Student: The surface this nanobody covers is a patch of strands and loops on L-carnitine dehydrogenase from Streptomyces.

The target: MTREVRHDLPLYRRVVPPEWIDRDGHLSEAHYSVAFASATDSLMEATGLHADYRAATGATLWTVETHVRLLRQVAEGAHLVIRSRVLGSFARRLHFAHEMYVVEGPGAAPAPGAEPVATSELLAVHVDRERGRSVPFPAPVRERHEGLVERPPPWAGRAVGAPPR

The starting binder: ELQLVESGGGLVQAGGSLTVSCAASGFTSSNVLTGWSRQAPGKERELVAAIDPLGGIYYADTVKGRFTISRDNAKNTLYLQMNSLKPEDTAMYYCAKFVLEDDELISYWGQGTQVTVSG

Computed backbone of the complex, before any changes:
Amino acid sequence: MTREVRHDLPLYRRVVPPEWIDRDGHLSEAHYSVAFASATDSLMEATGLHADYRAATGATLWTVETHVRLLRQVAEGAHLVIRSRVLGSFARRLHFAHEMYVVEGPGAAPAPGAEPVATSELLAVHVDRERGRSVPFPAPVRERHEGLVERPPPWAGRAVGAPPR
Amino acid sequence: ELQLVESGGGLVQAGGSLTVSCAASGFTSSNVLTGWSRQAPGKERELVAAIDPLGGIYYADTVKGRFTISRDNAKNTLYLQMNSLKPEDTAMYYCAKFVLEDDELISYWGQGTQVTVSG
């Protein structure tokens, strides 16, 4: 019997606009990072670290370390989808990753077994913004993270902090 | 091999501007959380500004709107442009690299550069 694996995080979607294209006609390196930052914002919104929470508490998520792989060039007008994965849940930090795909059109998902065009692996900390010190996640946020943890993909765990065993 | 070398400090009149810089070596600054802290005599060190690998920028409320953090990835150099300086901004300014060890945010600092605002 094959067990179903479910992902609760929304996919980030963007059509690559002309202003993201470099002189060679491809998505610029800087705009891969912009797209990954947007995916991180979506993950934060989906897990309870939304704007109202951040305003009320002064706490937020800061990315401490990242490792980015740029694997394939991306054309103007490509439909990007970024899948986010929680790789490790901890009291004050989060280990997560993003996989960027090009898909056939609006609303499409990456095919099973599709290779990403870029990946980002991130280690982030929950911080009191004014003090610059780590603080525990609220219990509902921590519980949401824990319910999202999945096996790290084969490419993860060698560039930033070790994945959970 | 990790080094953070601050420069550009000095004496400036209130209302003036100054830019301090931090040359990083032994790591790629665009891949890690970096920033600026300051410490006035007899006071705790406080975080002034930070920039993360995704380009997210954070400022202390006391400097927001007056200070600008940036980096030049090609030079592996971090900057803090300080405008509308006040005597309260007088401090030793430190460039920092942040890492996580378990759940603790650990900072590594340079030697600092002195900024003195008179008037």

Tutor: Every structure and binding effect here is computed, not measured. Numbering runs sequentially along each chain, without an antibody scheme. Replaced residues are the binder's, and the partners they touch are the target's.

Student: Asp102 hydrogen-bonds through its backbone to target Arg93. Is glycine in its place an upgrade?

Tutor: Yes, a predicted upgrade, and it is kept. The bond survives, so the side chain seems dispensable. Binder Asp61 also ceases to sit near the like-charged target Glu130, which may help.

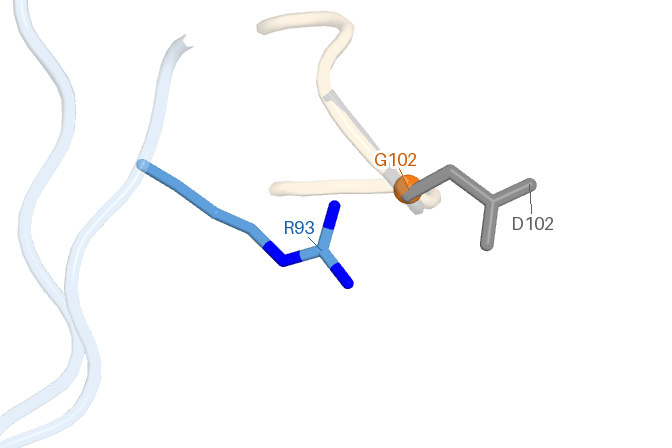
Glycine (orange) in place of Asp102 (gray), with target Arg93 (blue). Throughout, dashed lines are the polar contacts of just the one model drawn; the text goes by what most predictions agree on, which may be fewer bonds.

Student: Asn31 shares a backbone hydrogen bond with target Thr66, and Asp52 rests against Thr63. What is the verdict on glutamine in place of Asn31 with asparagine in place of Asp52?

Tutor: Unfavourable; predicted binding goes down. Gln31 has no steady partner, Asn52 only grazes Thr63, and binder Leu33 loses target Val64. Neither replacement can be blamed alone.

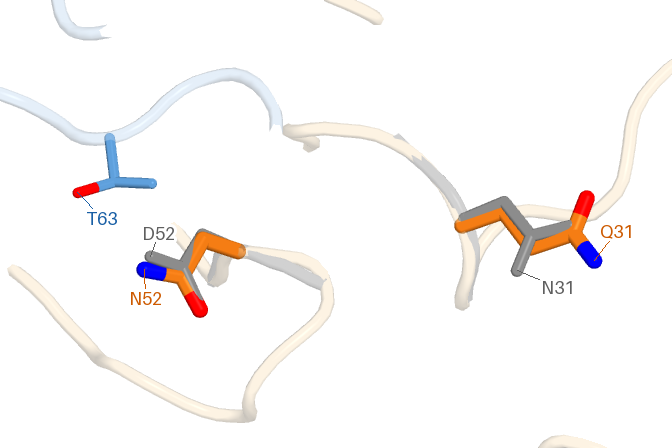
Glutamine and asparagine in place of Asn31 and Asp52 near target Thr63, with the old binder overlaid on the new pose.

Student: Phe98 just brushes target Val64. Would lysine in its place hurt the grip?

Tutor: Yes, it is expected to weaken binding. Lys98 hardly reaches Gly132, and binder Pro53 loses target Glu65 and Thr66. A charge may be unwelcome beside this nonpolar patch.

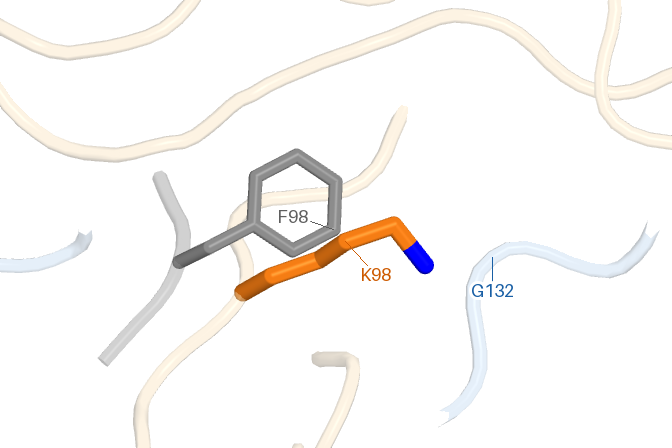
Lysine in place of Phe98, with target Gly132.

Student: Is leucine in place of Asn31, the backbone partner of target Thr66, an upgrade over the best design so far?

Tutor: No, a predicted downgrade. Leu31 skims Val64 and Glu65, and the bond disappears, as in the glutamine variant. Asparagine may favour the loop shape that bond needs.

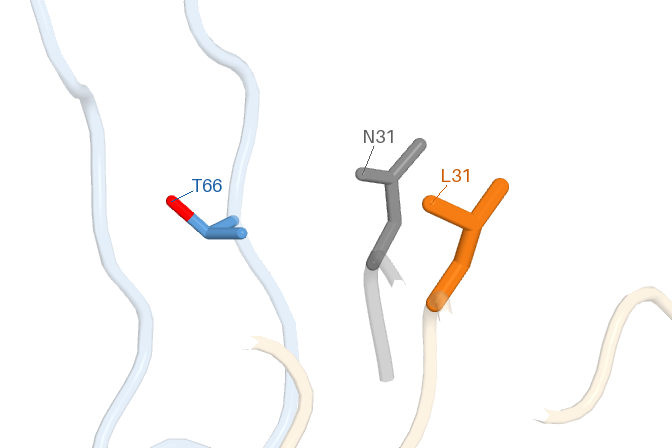
Leucine in place of Asn31, with target Thr66.

Student: Leu100 nestles against target Val64, Arg93, Leu123 and Val125. How would you judge lysine in its place?

Tutor: Very unfavourable; predicted binding drops sharply, and the binder cannot be placed reliably. Lysine would probably bury a charge among nonpolar side chains, next to a positive arginine.

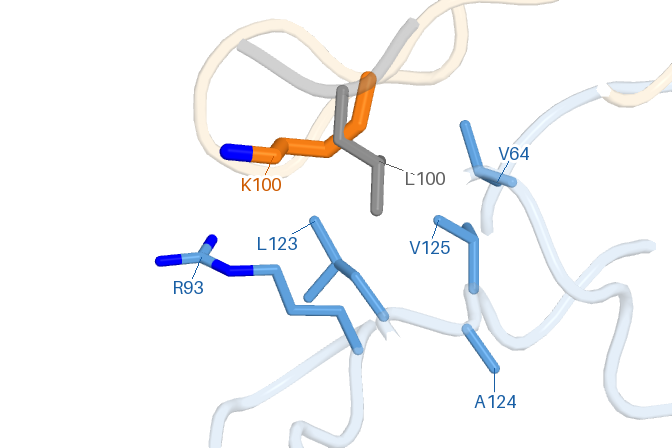
Lysine in place of Leu100, with target Val64, Arg93, Leu123 and Val125.

Student: Pro53 touches target Thr63, Glu65 and Thr66, while Leu54 touches Ala37, Thr63 and Leu122. Would valine in place of each hurt the grip?

Tutor: No, the modelled grip improves, and both are kept. Val53 lies along Thr63 through Thr66, forming a backbone hydrogen bond with Thr63, and Val54 meets both threonines. Binder Asp52 also bonds to Thr63's backbone, though binder Leu33 loses its bond to Val64. Valine supplies the backbone NH that proline lacks, a plausible reason, but the replacements share the credit.

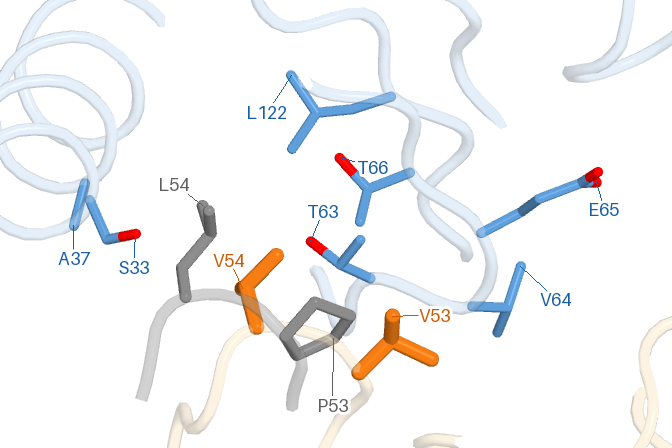
Valines in place of Pro53 and Leu54, with target Ala37, Thr63 through Thr66, and Leu122.

Student: Leu33 now touches only target Trp62. Is valine in its place an upgrade?

Tutor: Yes, a computed upgrade, and it carries forward. Val33 meets both Trp62 and Val64, while binder Tyr58 gains target Thr60 and a hydrogen bond to Leu61's backbone. The shorter side chain may let the surfaces settle together.

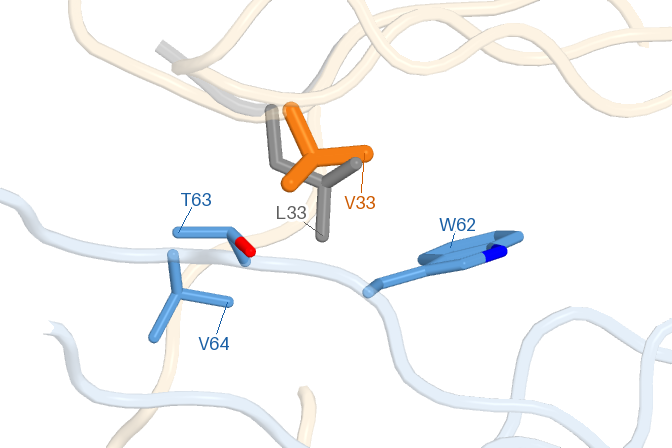
Valine in place of Leu33, with target Trp62, Thr63 and Val64.

Student: Leu100 now sits against target Val64, Leu123 and Val125. What verdict would you give tyrosine in its place?

Tutor: Unfavourable; modelled binding falls. Tyr100 keeps those partners and hydrogen-bonds to Arg93, but binder Asp103 and Leu105 lose their backbone bonds to target Ser134. The ring may displace the loop.

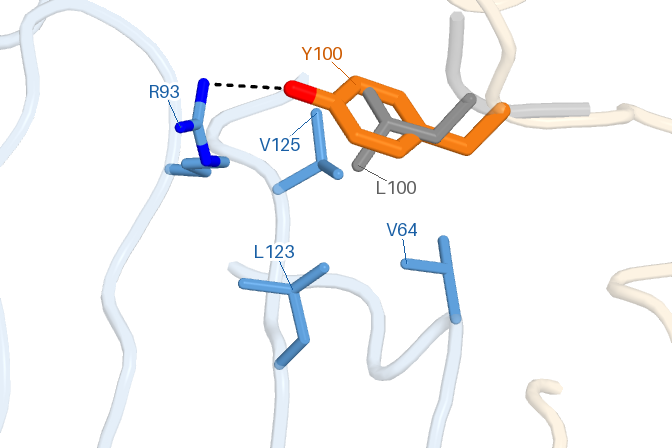
Tyrosine in place of Leu100, with target Val64, Arg93, Leu123 and Val125.

Student: Val53 lines target Thr63 through Thr66. Would isoleucine in its place loosen the hold?

Tutor: Yes, binding is predicted to weaken. Ile53 keeps the same partners and backbone bond, so the contacts don't explain the loss.

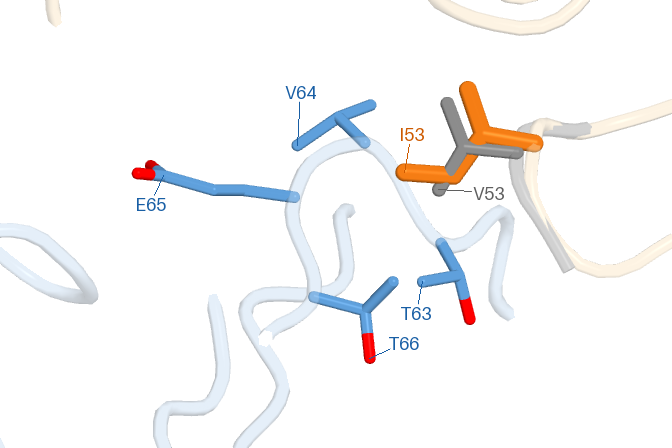
Isoleucine in place of Val53, with target Thr63 through Thr66.

Student: Against that same strand, is aspartate in place of Val53 an upgrade?

Tutor: No, a large predicted downgrade. Asp53 keeps the Thr63 bond and adds one to Thr66's backbone, but no longer packs against Glu65 or Thr66, and binder Val33 loses target Val64. Stripping water from the carboxylate probably costs more than the new bond repays.

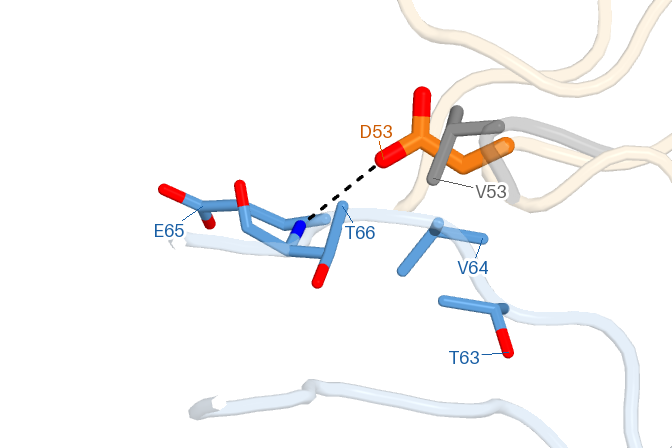
Aspartate in place of Val53, with target Thr63 through Thr66.

Student: Tyr59 only grazes target Arg129. What is your verdict on tryptophan in its place?

Tutor: Neutral; predicted binding is about flat, so tyrosine stays. Trp59 bonds to Arg129 through its backbone, suggesting the larger ring adds little.

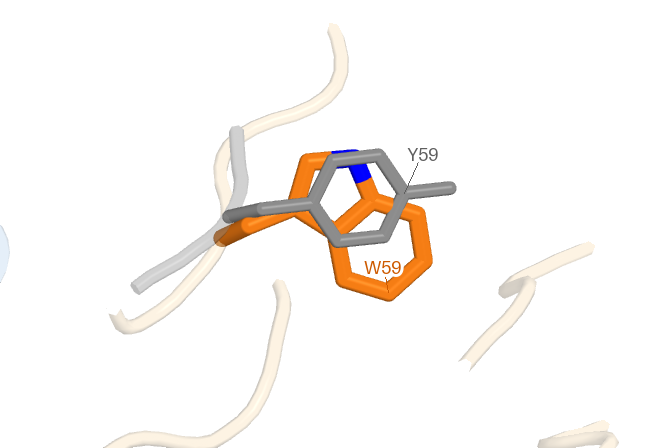
Tryptophan in place of Tyr59, with no target residue close enough to draw.

Student: Thr28 has no steady partner. Asp103 touches target Arg92, forms a salt bridge with Arg93 and bonds through its backbone to Ser134. Would serine in place of Thr28 with tyrosine in place of Asp103 hurt?

Tutor: Yes, the computed grip weakens. Ser28 remains unengaged, and Tyr103 scarcely reaches those three partners. The lost salt bridge is a likely cause, though neither replacement is tested alone.

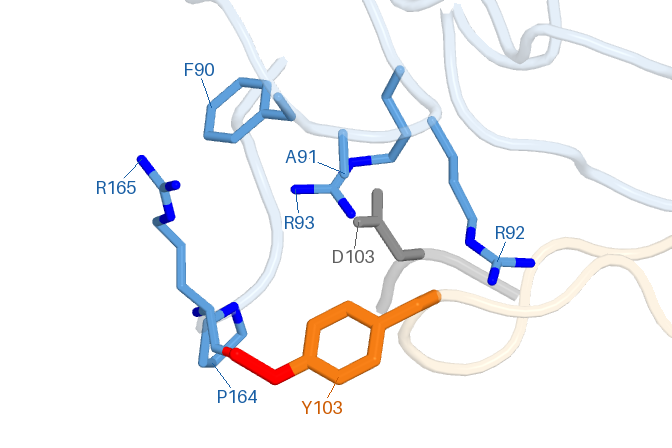
Tyrosine in place of Asp103, with target Phe90 through Arg93.

Student: Val33 contacts target Trp62 and Val64. Is methionine in its place an upgrade?

Tutor: No, a modelled downgrade. Met33 keeps only Trp62, and binder Phe98 loses its contact with that ring. Like leucine, methionine may be too long to fit neatly.

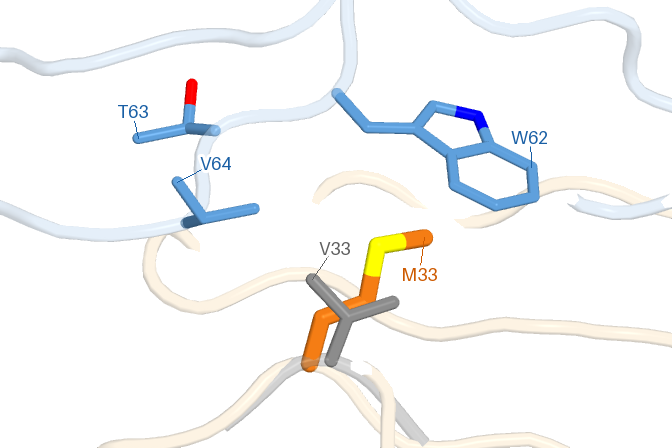
Methionine in place of Val33, with target Trp62, Thr63 and Val64.

Student: How would you judge glutamate in place of Asp103, the partner of target Arg92, Arg93 and Ser134?

Tutor: Neutral; expected binding is roughly level, and aspartate stays. Glu103 preserves those contacts, including the salt bridge, and adds a bond to Arg92's backbone. Charge seems to matter more than length.

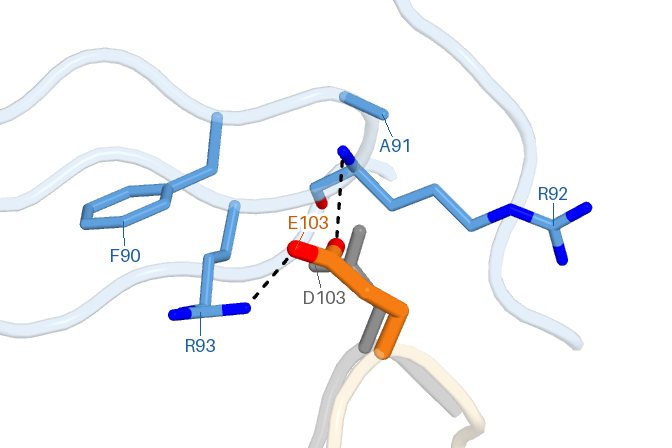
Glutamate in place of Asp103, with target Phe90 through Arg93.

Student: Phe27 makes no lasting contact, while Tyr58 lies against target Thr60 and Trp62 and bonds to Leu61's backbone. Would tyrosine in place of Phe27 with arginine in place of Tyr58 hurt the grip?

Tutor: Yes, predicted binding weakens. Tyr27 finds no steady partner. Arg58 keeps Thr60 and Leu61 and reaches Arg129, but loses Trp62. Trading aromatic packing for a like-charged neighbour may be responsible, although the replacements cannot be separated.

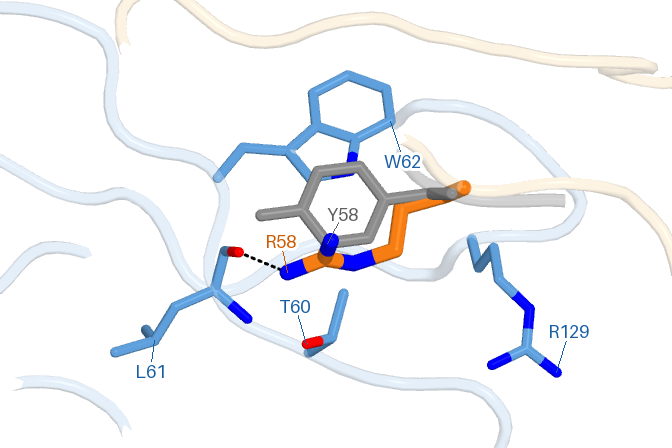
Arginine in place of Tyr58, with target Thr60, Leu61, Trp62 and Arg129.

Student: Val33 meets target Trp62 and Val64, and Val53 follows Thr63 through Thr66. Is phenylalanine in place of each an upgrade?

Tutor: No, a large predicted downgrade, with no trustworthy arrangement of the complex. The rings probably crowd the strand, consistent with the losses from methionine and isoleucine at these positions.

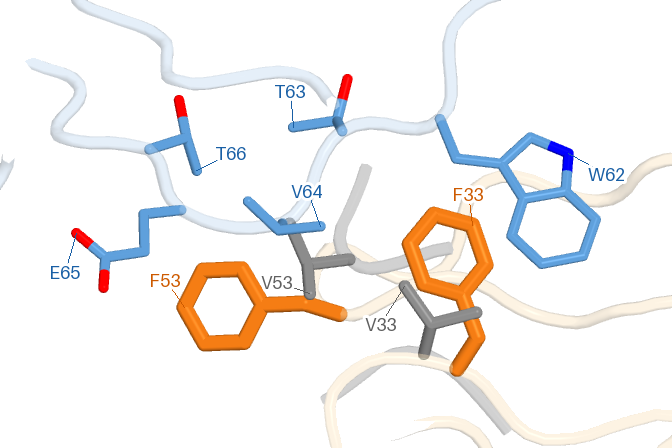
Phenylalanines in place of Val33 and Val53, with target Trp62 through Thr66.

Student: Which design is best overall?

Tutor: The one carrying Val33, Val53, Val54 and Gly102. It is predicted to bind far better than the start, and its interface is modelled with confidence.

Its sequence: ELQLVESGGGLVQAGGSLTVSCAASGFTSSNVVTGWSRQAPGKERELVAAIDVVGGIYYADTVKGRFTISRDNAKNTLYLQMNSLKPEDTAMYYCAKFVLEGDELISYWGQGTQVTVSG

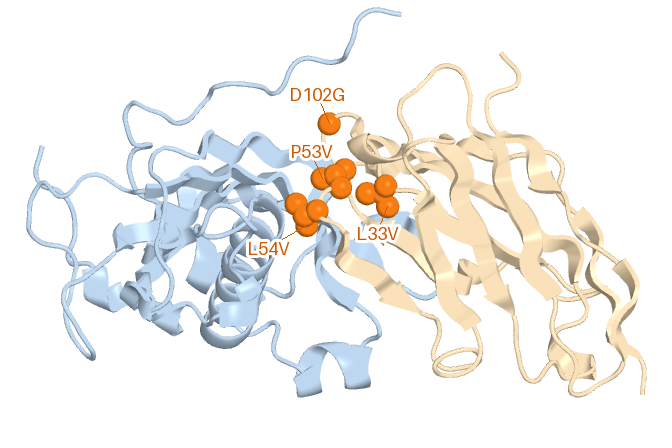
The final complex, with the target pale blue, the binder pale orange and side chains that differ from the start as orange spheres.

Student: What does this target want from a binder?

Tutor: The predictions favour compact nonpolar side chains along the target strand from Trp62 to Thr66: binder Val33 and the Val53 and Val54 pair, with position 53's backbone bonding to target Thr63. They favour keeping binder Asn31, the aromatic Tyr58 and Phe98 against target Trp62, and Leu100 against target Val64, Leu123 and Val125. Beside target Arg93, they favour glycine at binder position 102 and either acidic residue at 103. They argue against charges like aspartate at 53 or lysine at 98 and 100, and against extra bulk at 33, 53 and 100, even when it brings a new hydrogen bond.